User: The target is a bacterial DUF6504 domain-containing protein: MKPSGFNPKARWDRHIPEDADASQQELLDEKIKVLAFFNSGKILPRLFIWRDKKYRVRATTYAWQERQGAETINRFSVYTGSDLYQLSFSNTTYGWRLDKILT

The starting binder is this nanobody: QLQLVESGGGLVQAGGSLRLSCTASGFTYLAGWFRQGPGKEREFVASILLEYDIPYYADSVKGRFTISRDNAKNTLYLQMNSLKSEDTAVYYCAARSRPGPPRLTGRSAYDYWGKGTRVTVSS

In silico complex, binder last:
Amino acid sequence: MKPSGFNPKARWDRHIPEDADASQQELLDEKIKVLAFFNSGKILPRLFIWRDKKYRVRATTYAWQERQGAETINRFSVYTGSDLYQLSFSNTTYGWRLDKILT
Amino acid sequence: QLQLVESGGGLVQAGGSLRLSCTASGFTYLAGWFRQGPGKEREFVASILLEYDIPYYADSVKGRFTISRDNAKNTLYLQMNSLKSEDTAVYYCAARSRPGPPRLTGRSAYDYWGKGTRVTVSS
């Protein structure tokens, strides 16, 4: 996985109506609990608990960083065997969120 | 530039099967199939994250269609089983070559498109 493929300027250049093309992704933005390894400057989510259910991470398919003001948010696309989820980790609050389901 | 060529379309009876192929000229990261029926907008059918072999399907085709690929031939497949008249459409192969945050079902997530192959399902 290449964590350095992120271009922060590109995300605002892509302000297009994505919902005009297909079904919309469900936005959740919920706090979750995540078991993750922090190893050599990488964050490796392994399992998350959402609405009292455990979801094992089988693969992290993409990881990137976004800036929100002075805060850096680490985002992760993770596959659980059934669905692809976007998780986020704040370097400021050390909190984890489930941003959305990507299917 | 990535070039996509579909093949395998044709006329098939309802309940029948058909396999579509899409040959790419190079590396792809996300690949998939869309379709456009008469008088309808182009809609998502299936996709696959190629590095991870993770497929995704529209609800209307789950259990009937299977997306797969052959890395050695740079070929993407769509196996369509239990075909229905509502599956009649032009089927398009689509791809995104650059990795990024995945967006699987929107047309804007795909940078390259084939010319399409026609599938007609007769009753």

How does it sit?

Reply: Mostly against the target's strands. Binder L49, Y52 and I54 cover target A59, T61 and Y79, while binder P99, P101 and P102 gather around target Y62. Binder Y56 meets target T103, and binder R103 forms a salt bridge with target E18. Numbering is sequential along each chain, not an antibody scheme. All structures and binding effects here are computed, not measured.

User: Binder P99 rests against target Y62. What does P99R do?

Reply: Predicted binding is improved, and this candidate becomes the parent sequence for further mutations. R99 keeps the contact, while the pose shifts and binder R103 stops packing against target E18. Replacing proline may let the loop settle better.

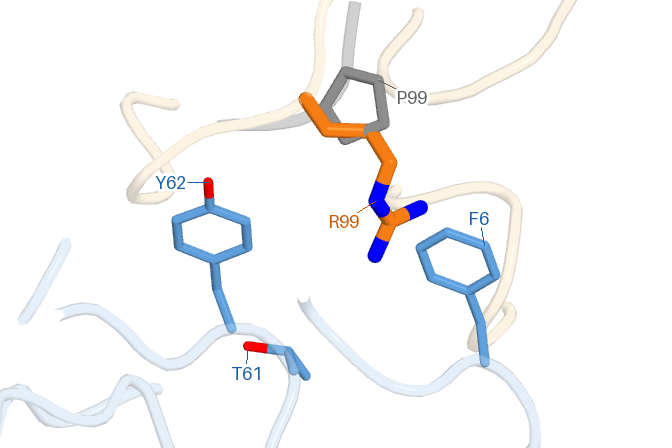
P99R near target T61 and Y62, with the old side chain gray, the new orange and target residues blue. In every panel, a dashed line is a polar contact in that particular model; a bond that most other predictions lack is treated as absent in the text.

User: What about I54T, P101R and G106A together?

Reply: I54 contacts target Y79, P101 lies against target Y62 and W64, and G106 grazes target D21. The candidate is a far poorer predicted binder, with no reliable placement. No single mutation can be blamed.

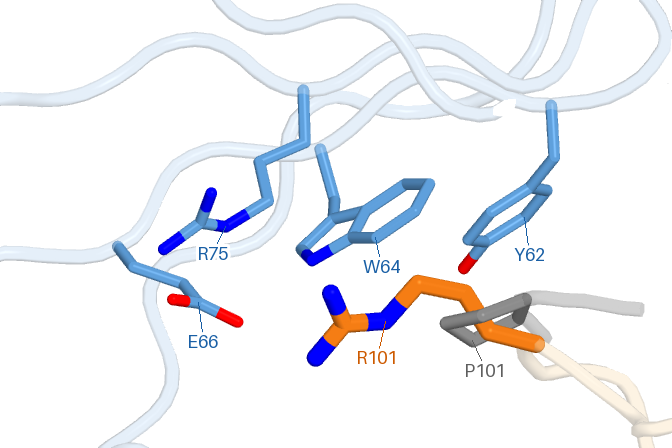
P101R overlaid on the earlier pose, near target Y62 and W64.

User: And G106N alone, at that glancing contact with target D21?

Reply: It is expected to hurt badly, leaving the pose uncertain. This version of the loop may need glycine's flexibility.

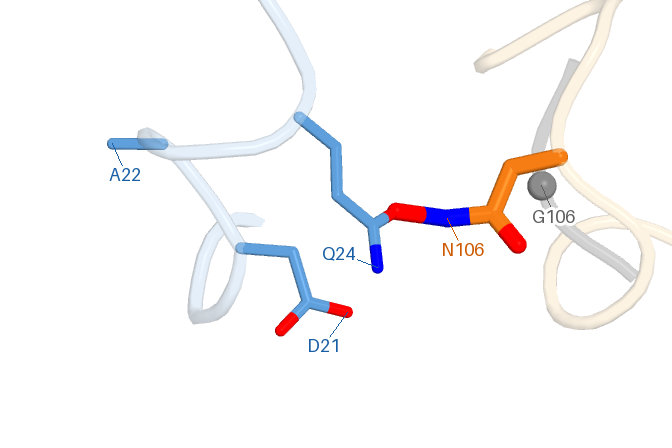
G106N beside target D21, A22 and Q24.

User: Binder S108 hydrogen-bonds to target D19 and D21. How does S108F fare?

Reply: Predicted binding is reduced. The pose shifts and F108 only brushes target D21, so the lost hydrogen bonds probably matter in this parent sequence.

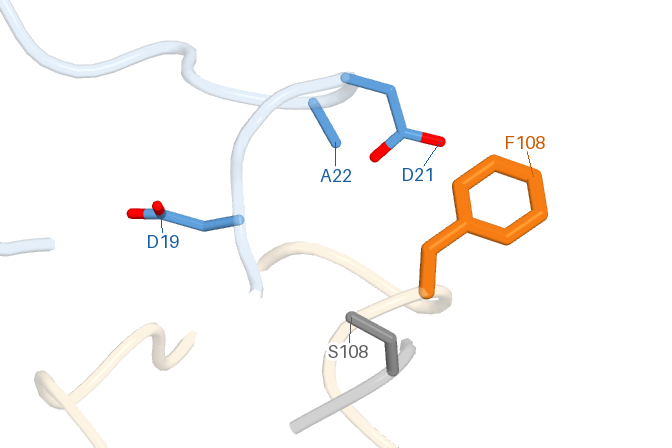
S108F near target D19 and D21.

User: Binder A109 has no steady target contact. What about A109S?

Reply: The modelled interface deteriorates sharply. The nanobody sits differently, with S109 skimming target D19 and D21. These faint contacts do not explain the loss.

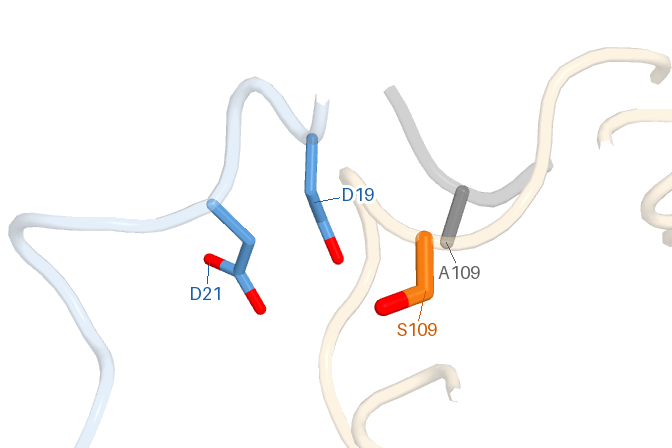
A109S beside target D19 and D21.

User: What if P101A replaces the proline against target Y62 and W64?

Reply: That is predicted to stabilize the complex, and it is carried forward. A101 keeps target W64. In the shifted pose, binder Y52 hydrogen-bonds to the backbone of target T61, and binder L104 forms a backbone-to-backbone hydrogen bond with target L102. These gains may outweigh the packing lost between binder Y52 and target A59, and between binder P102 and target S77 and L102.

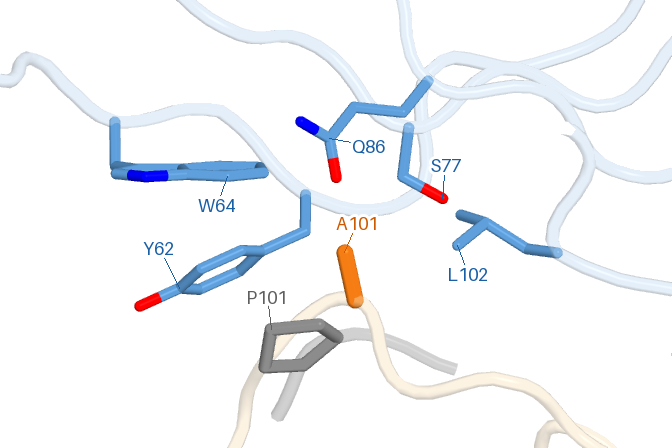
P101A near target Y62, W64 and L102.

User: Binder Y29 lightly touches target T61 and Y62. And Y29M?

Reply: Predicted binding is greatly reduced, and no dependable pose emerges. Such slight contacts explain little, though the ring might support the binder's own loops.

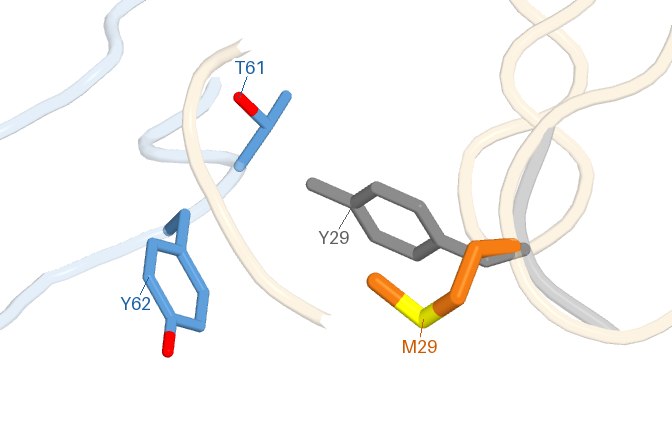
Y29M overlaid on the earlier pose, near target T61 and Y62.

User: Binder G100 just reaches target Y62. What does G100W do?

Reply: It is predicted to destabilize the complex severely, with no clear placement. The loop may lack room for tryptophan.

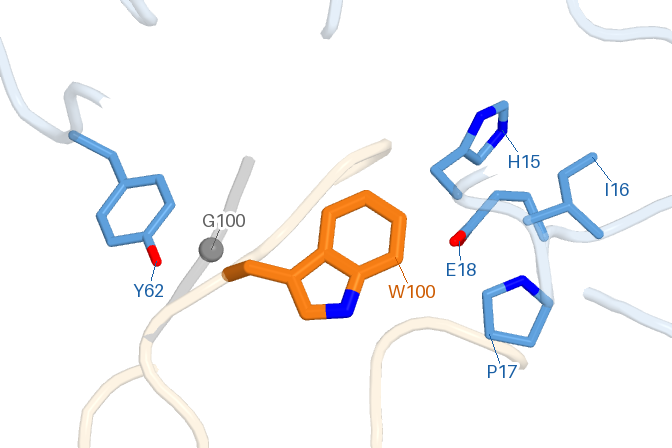
G100W overlaid on the earlier pose, near target H15, E18 and Y62.

User: And G100Y, at the same spot beside target Y62?

Reply: This is also a much poorer predicted binder with an uncertain pose. Either bulk or the loss of glycine's backbone freedom could explain both results.

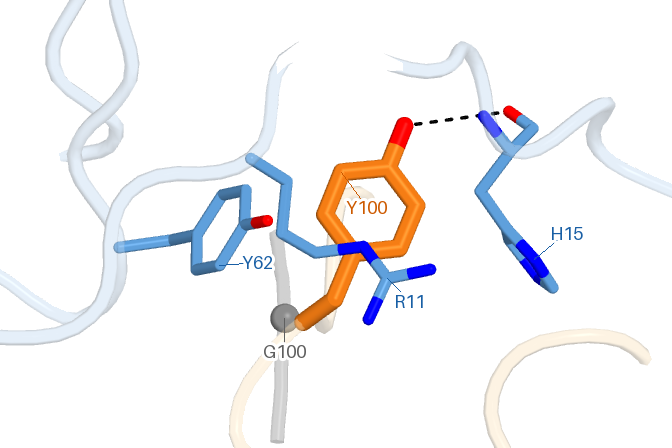
G100Y near target R11, H15 and Y62.

User: How about combining R98S, G100V and A101Y?

Reply: R98 has no steady partner, G100 grazes target Y62, and A101 contacts target W64. The modelled interface deteriorates greatly. In a shifted pose, S98 and V100 gain no contacts, while Y101 leaves target W64 and only skims target Q86, K100 and L102. Crowding is plausible, but the mutations' effects cannot be separated.

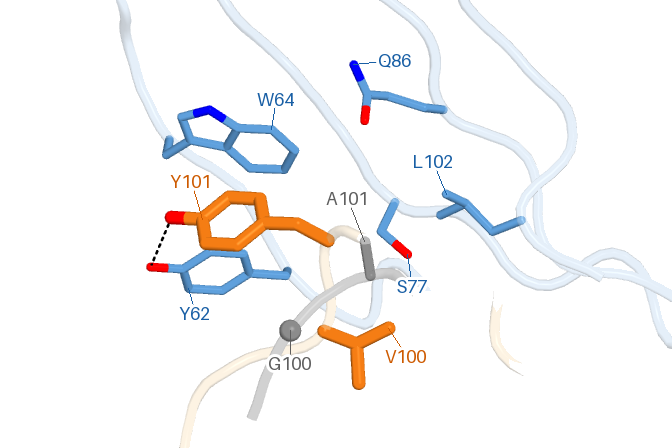
A101Y and G100V near target Y62, W64, Q86 and L102.

User: Binder L49 now nestles against target T61 and L84. What about L49F?

Reply: It is expected to hurt considerably. F49 keeps both partners but the pose moves, suggesting that a rigid ring fits less well than leucine.

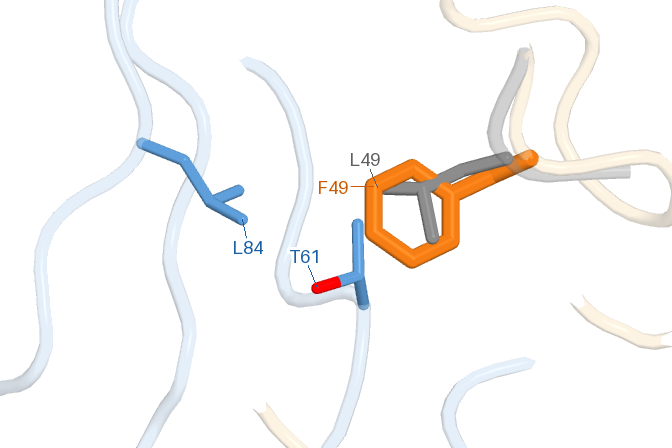
L49F beside target T61 and L84.

User: What happens with I54F, G106D and S108E?

Reply: I54 meets target Y79, G106 brushes target D19, and S108 hydrogen-bonds to that aspartate's backbone. Predicted binding is sharply reduced, with no trustworthy pose. The new negative charges might repel target D19, though this candidate isolates no cause.

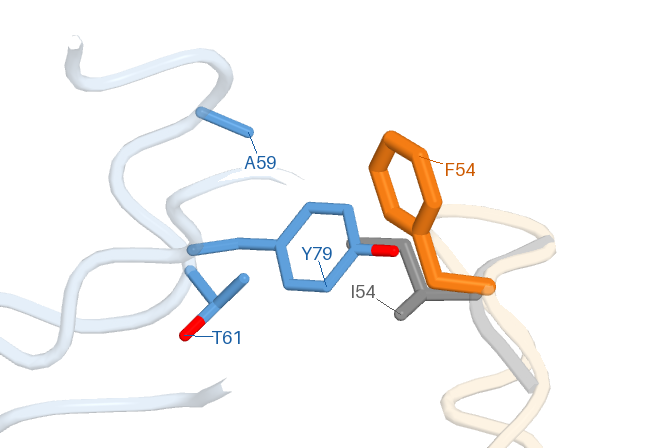
I54F overlaid on the earlier pose, near target A59, T61 and Y79.

User: Binder R99 lies against target Y62. How does R99I do?

Reply: It is a far poorer predicted binder and cannot be placed reliably. Isoleucine branches close to the backbone, which may suit this loop less than arginine's long, flexible chain.

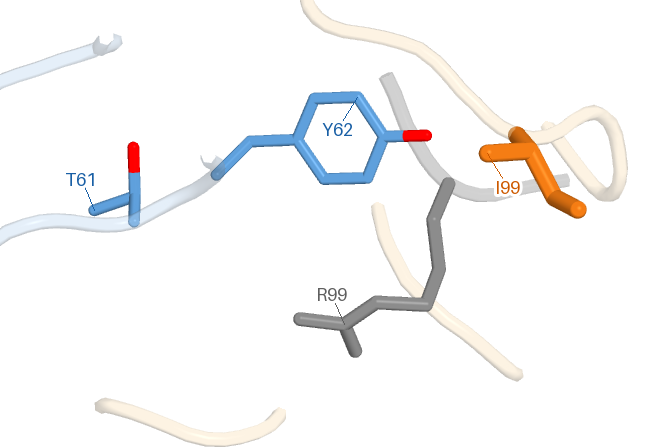
R99I overlaid on the earlier pose, near target T61 and Y62.

User: And P55I, G106N and S108F together?

Reply: P55 has no steady contact, G106 grazes target D19, and S108 bonds to that residue's backbone. The modelled interface improves, and all three join the parent sequence. None of the new residues steadily touches the target, and binder L49 loses target L84, so contacts do not explain the gain. G106N and S108F were each unfavorable alone in an earlier parent sequence; P55I or the intervening P101A may change their effect.

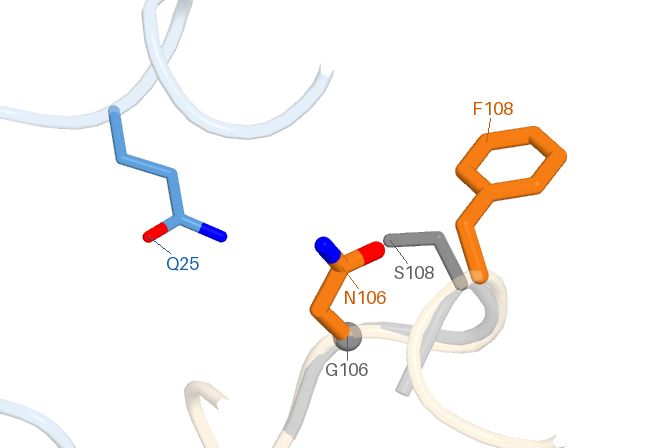
S108F and G106N with target Q25.

User: What does I54F do alone, where isoleucine meets target Y79?

Reply: Predicted binding is reduced. F54 keeps that partner and also reaches target S82, D83, L84 and T103. Touching more need not mean fitting better: the ring may crowd this partly polar patch.

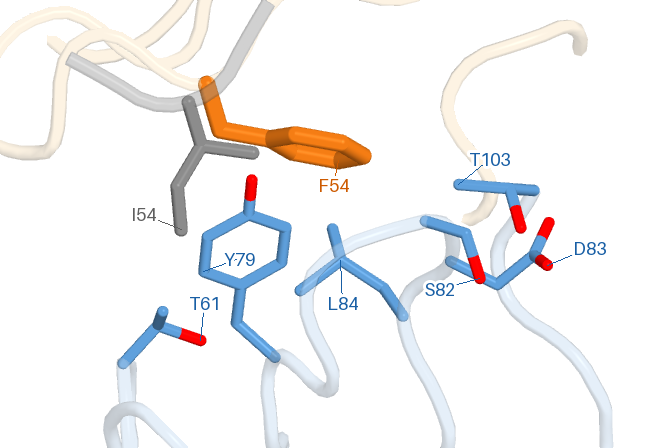
I54F among target Y79, S82, D83, L84 and T103.

User: Binder A101 sits against target W64. What about A101G?

Reply: It is predicted to destabilize the complex greatly, and the pose is unresolved. Removing the methyl group probably costs that packing and loosens the loop.

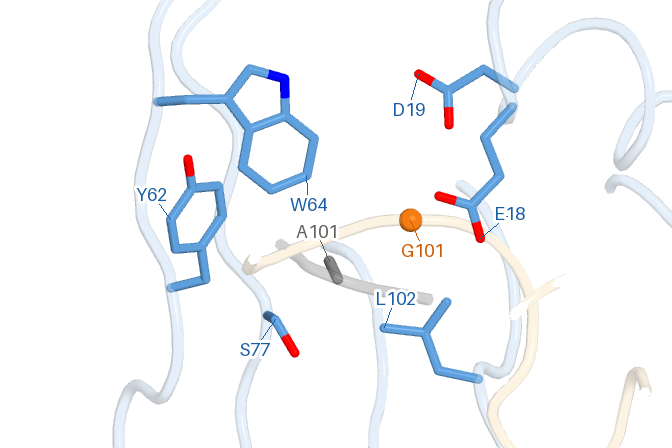
A101G overlaid on the earlier pose, near target Y62 and W64.

User: How do I54M, G100L and A101M fare together?

Reply: I54 and A101 contact target Y79 and W64 respectively, while G100 skims target Y62. The combination is expected to hurt badly and yields no convincing pose. That fits the earlier losses on replacing G100, though any of the mutations could contribute.

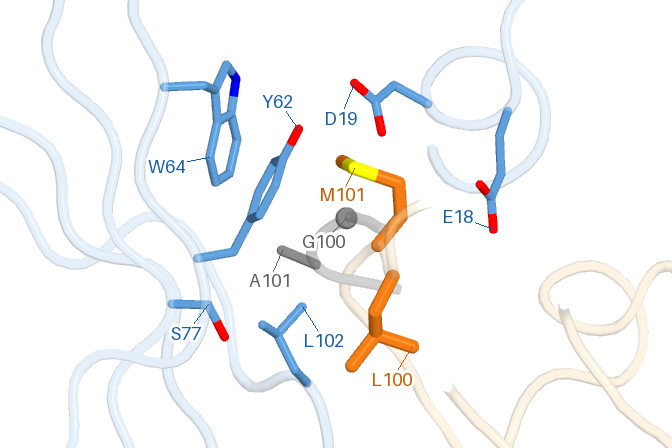
A101M and G100L overlaid on the earlier pose, near target Y62 and W64.

User: What about R96K, G100M and A109K?

Reply: R96 forms a salt bridge with target E18, G100 brushes target Y62, and A109 has no steady partner. The modelled interface deteriorates markedly. Neither lysine holds a contact, and M100 only grazes target Y62. As the pose shifts, binder R99 loses target Y62 and binder L104 loses its backbone bond to target L102. Binder R103 and T105 gain hydrogen bonds to the backbone of target L102 and T103 respectively, apparently too little compensation.

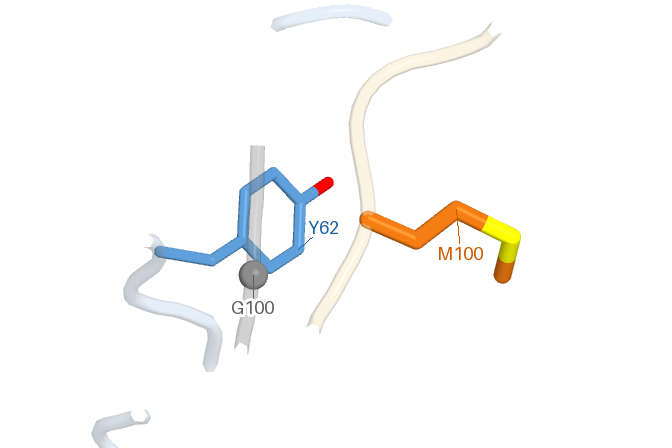
G100M beside target Y62.

User: Which design is best overall?

Reply: The one carrying P55I, P99R, P101A, G106N and S108F: QLQLVESGGGLVQAGGSLRLSCTASGFTYLAGWFRQGPGKEREFVASILLEYDIIYYADSVKGRFTISRDNAKNTLYLQMNSLKSEDTAVYYCAARSRRGAPRLTNRFAYDYWGKGTRVTVSS

It is a far better predicted binder than the start, with a confidently modelled interface.

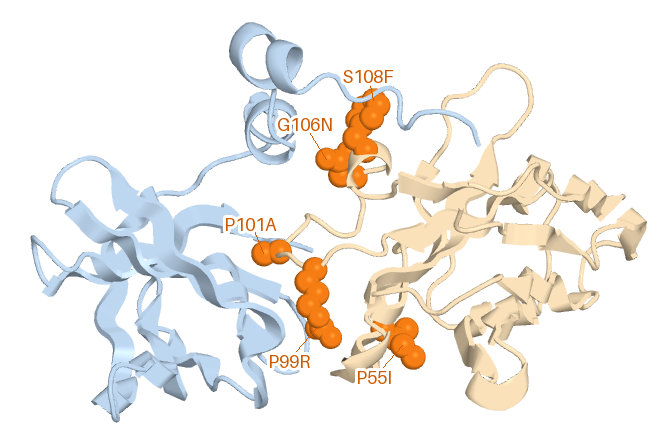
The final complex, with the target pale blue, the binder pale orange and side chains that differ from the start as orange spheres.

User: What does this target want from a binder?

Reply: The predictions favor aliphatic side chains at binder L49 and I54, against target T61 and Y79, and tyrosines at Y52 and Y56, against target A59, T61 and T103. In the binder's long loop, they favor arginine at 99 on target Y62, glycine at 100, and a small alanine at 101 on target W64. Binder R96 pairs with target E18, binder R103 lies against target Q25 and L102, and binder L104 covers target L84 and T103 while bonding to the backbone of target L102, although no candidate isolates these roles or those of the tyrosines.

The predictions also favor keeping binder Y29 and A109, and support P55I, G106N and S108F only as a set. They argue against phenylalanine at binder 49 or 54, isoleucine at 99, bulk at 100 and glycine at 101. Less certainly, they disfavor large residues at 101 and acidic ones near target D19.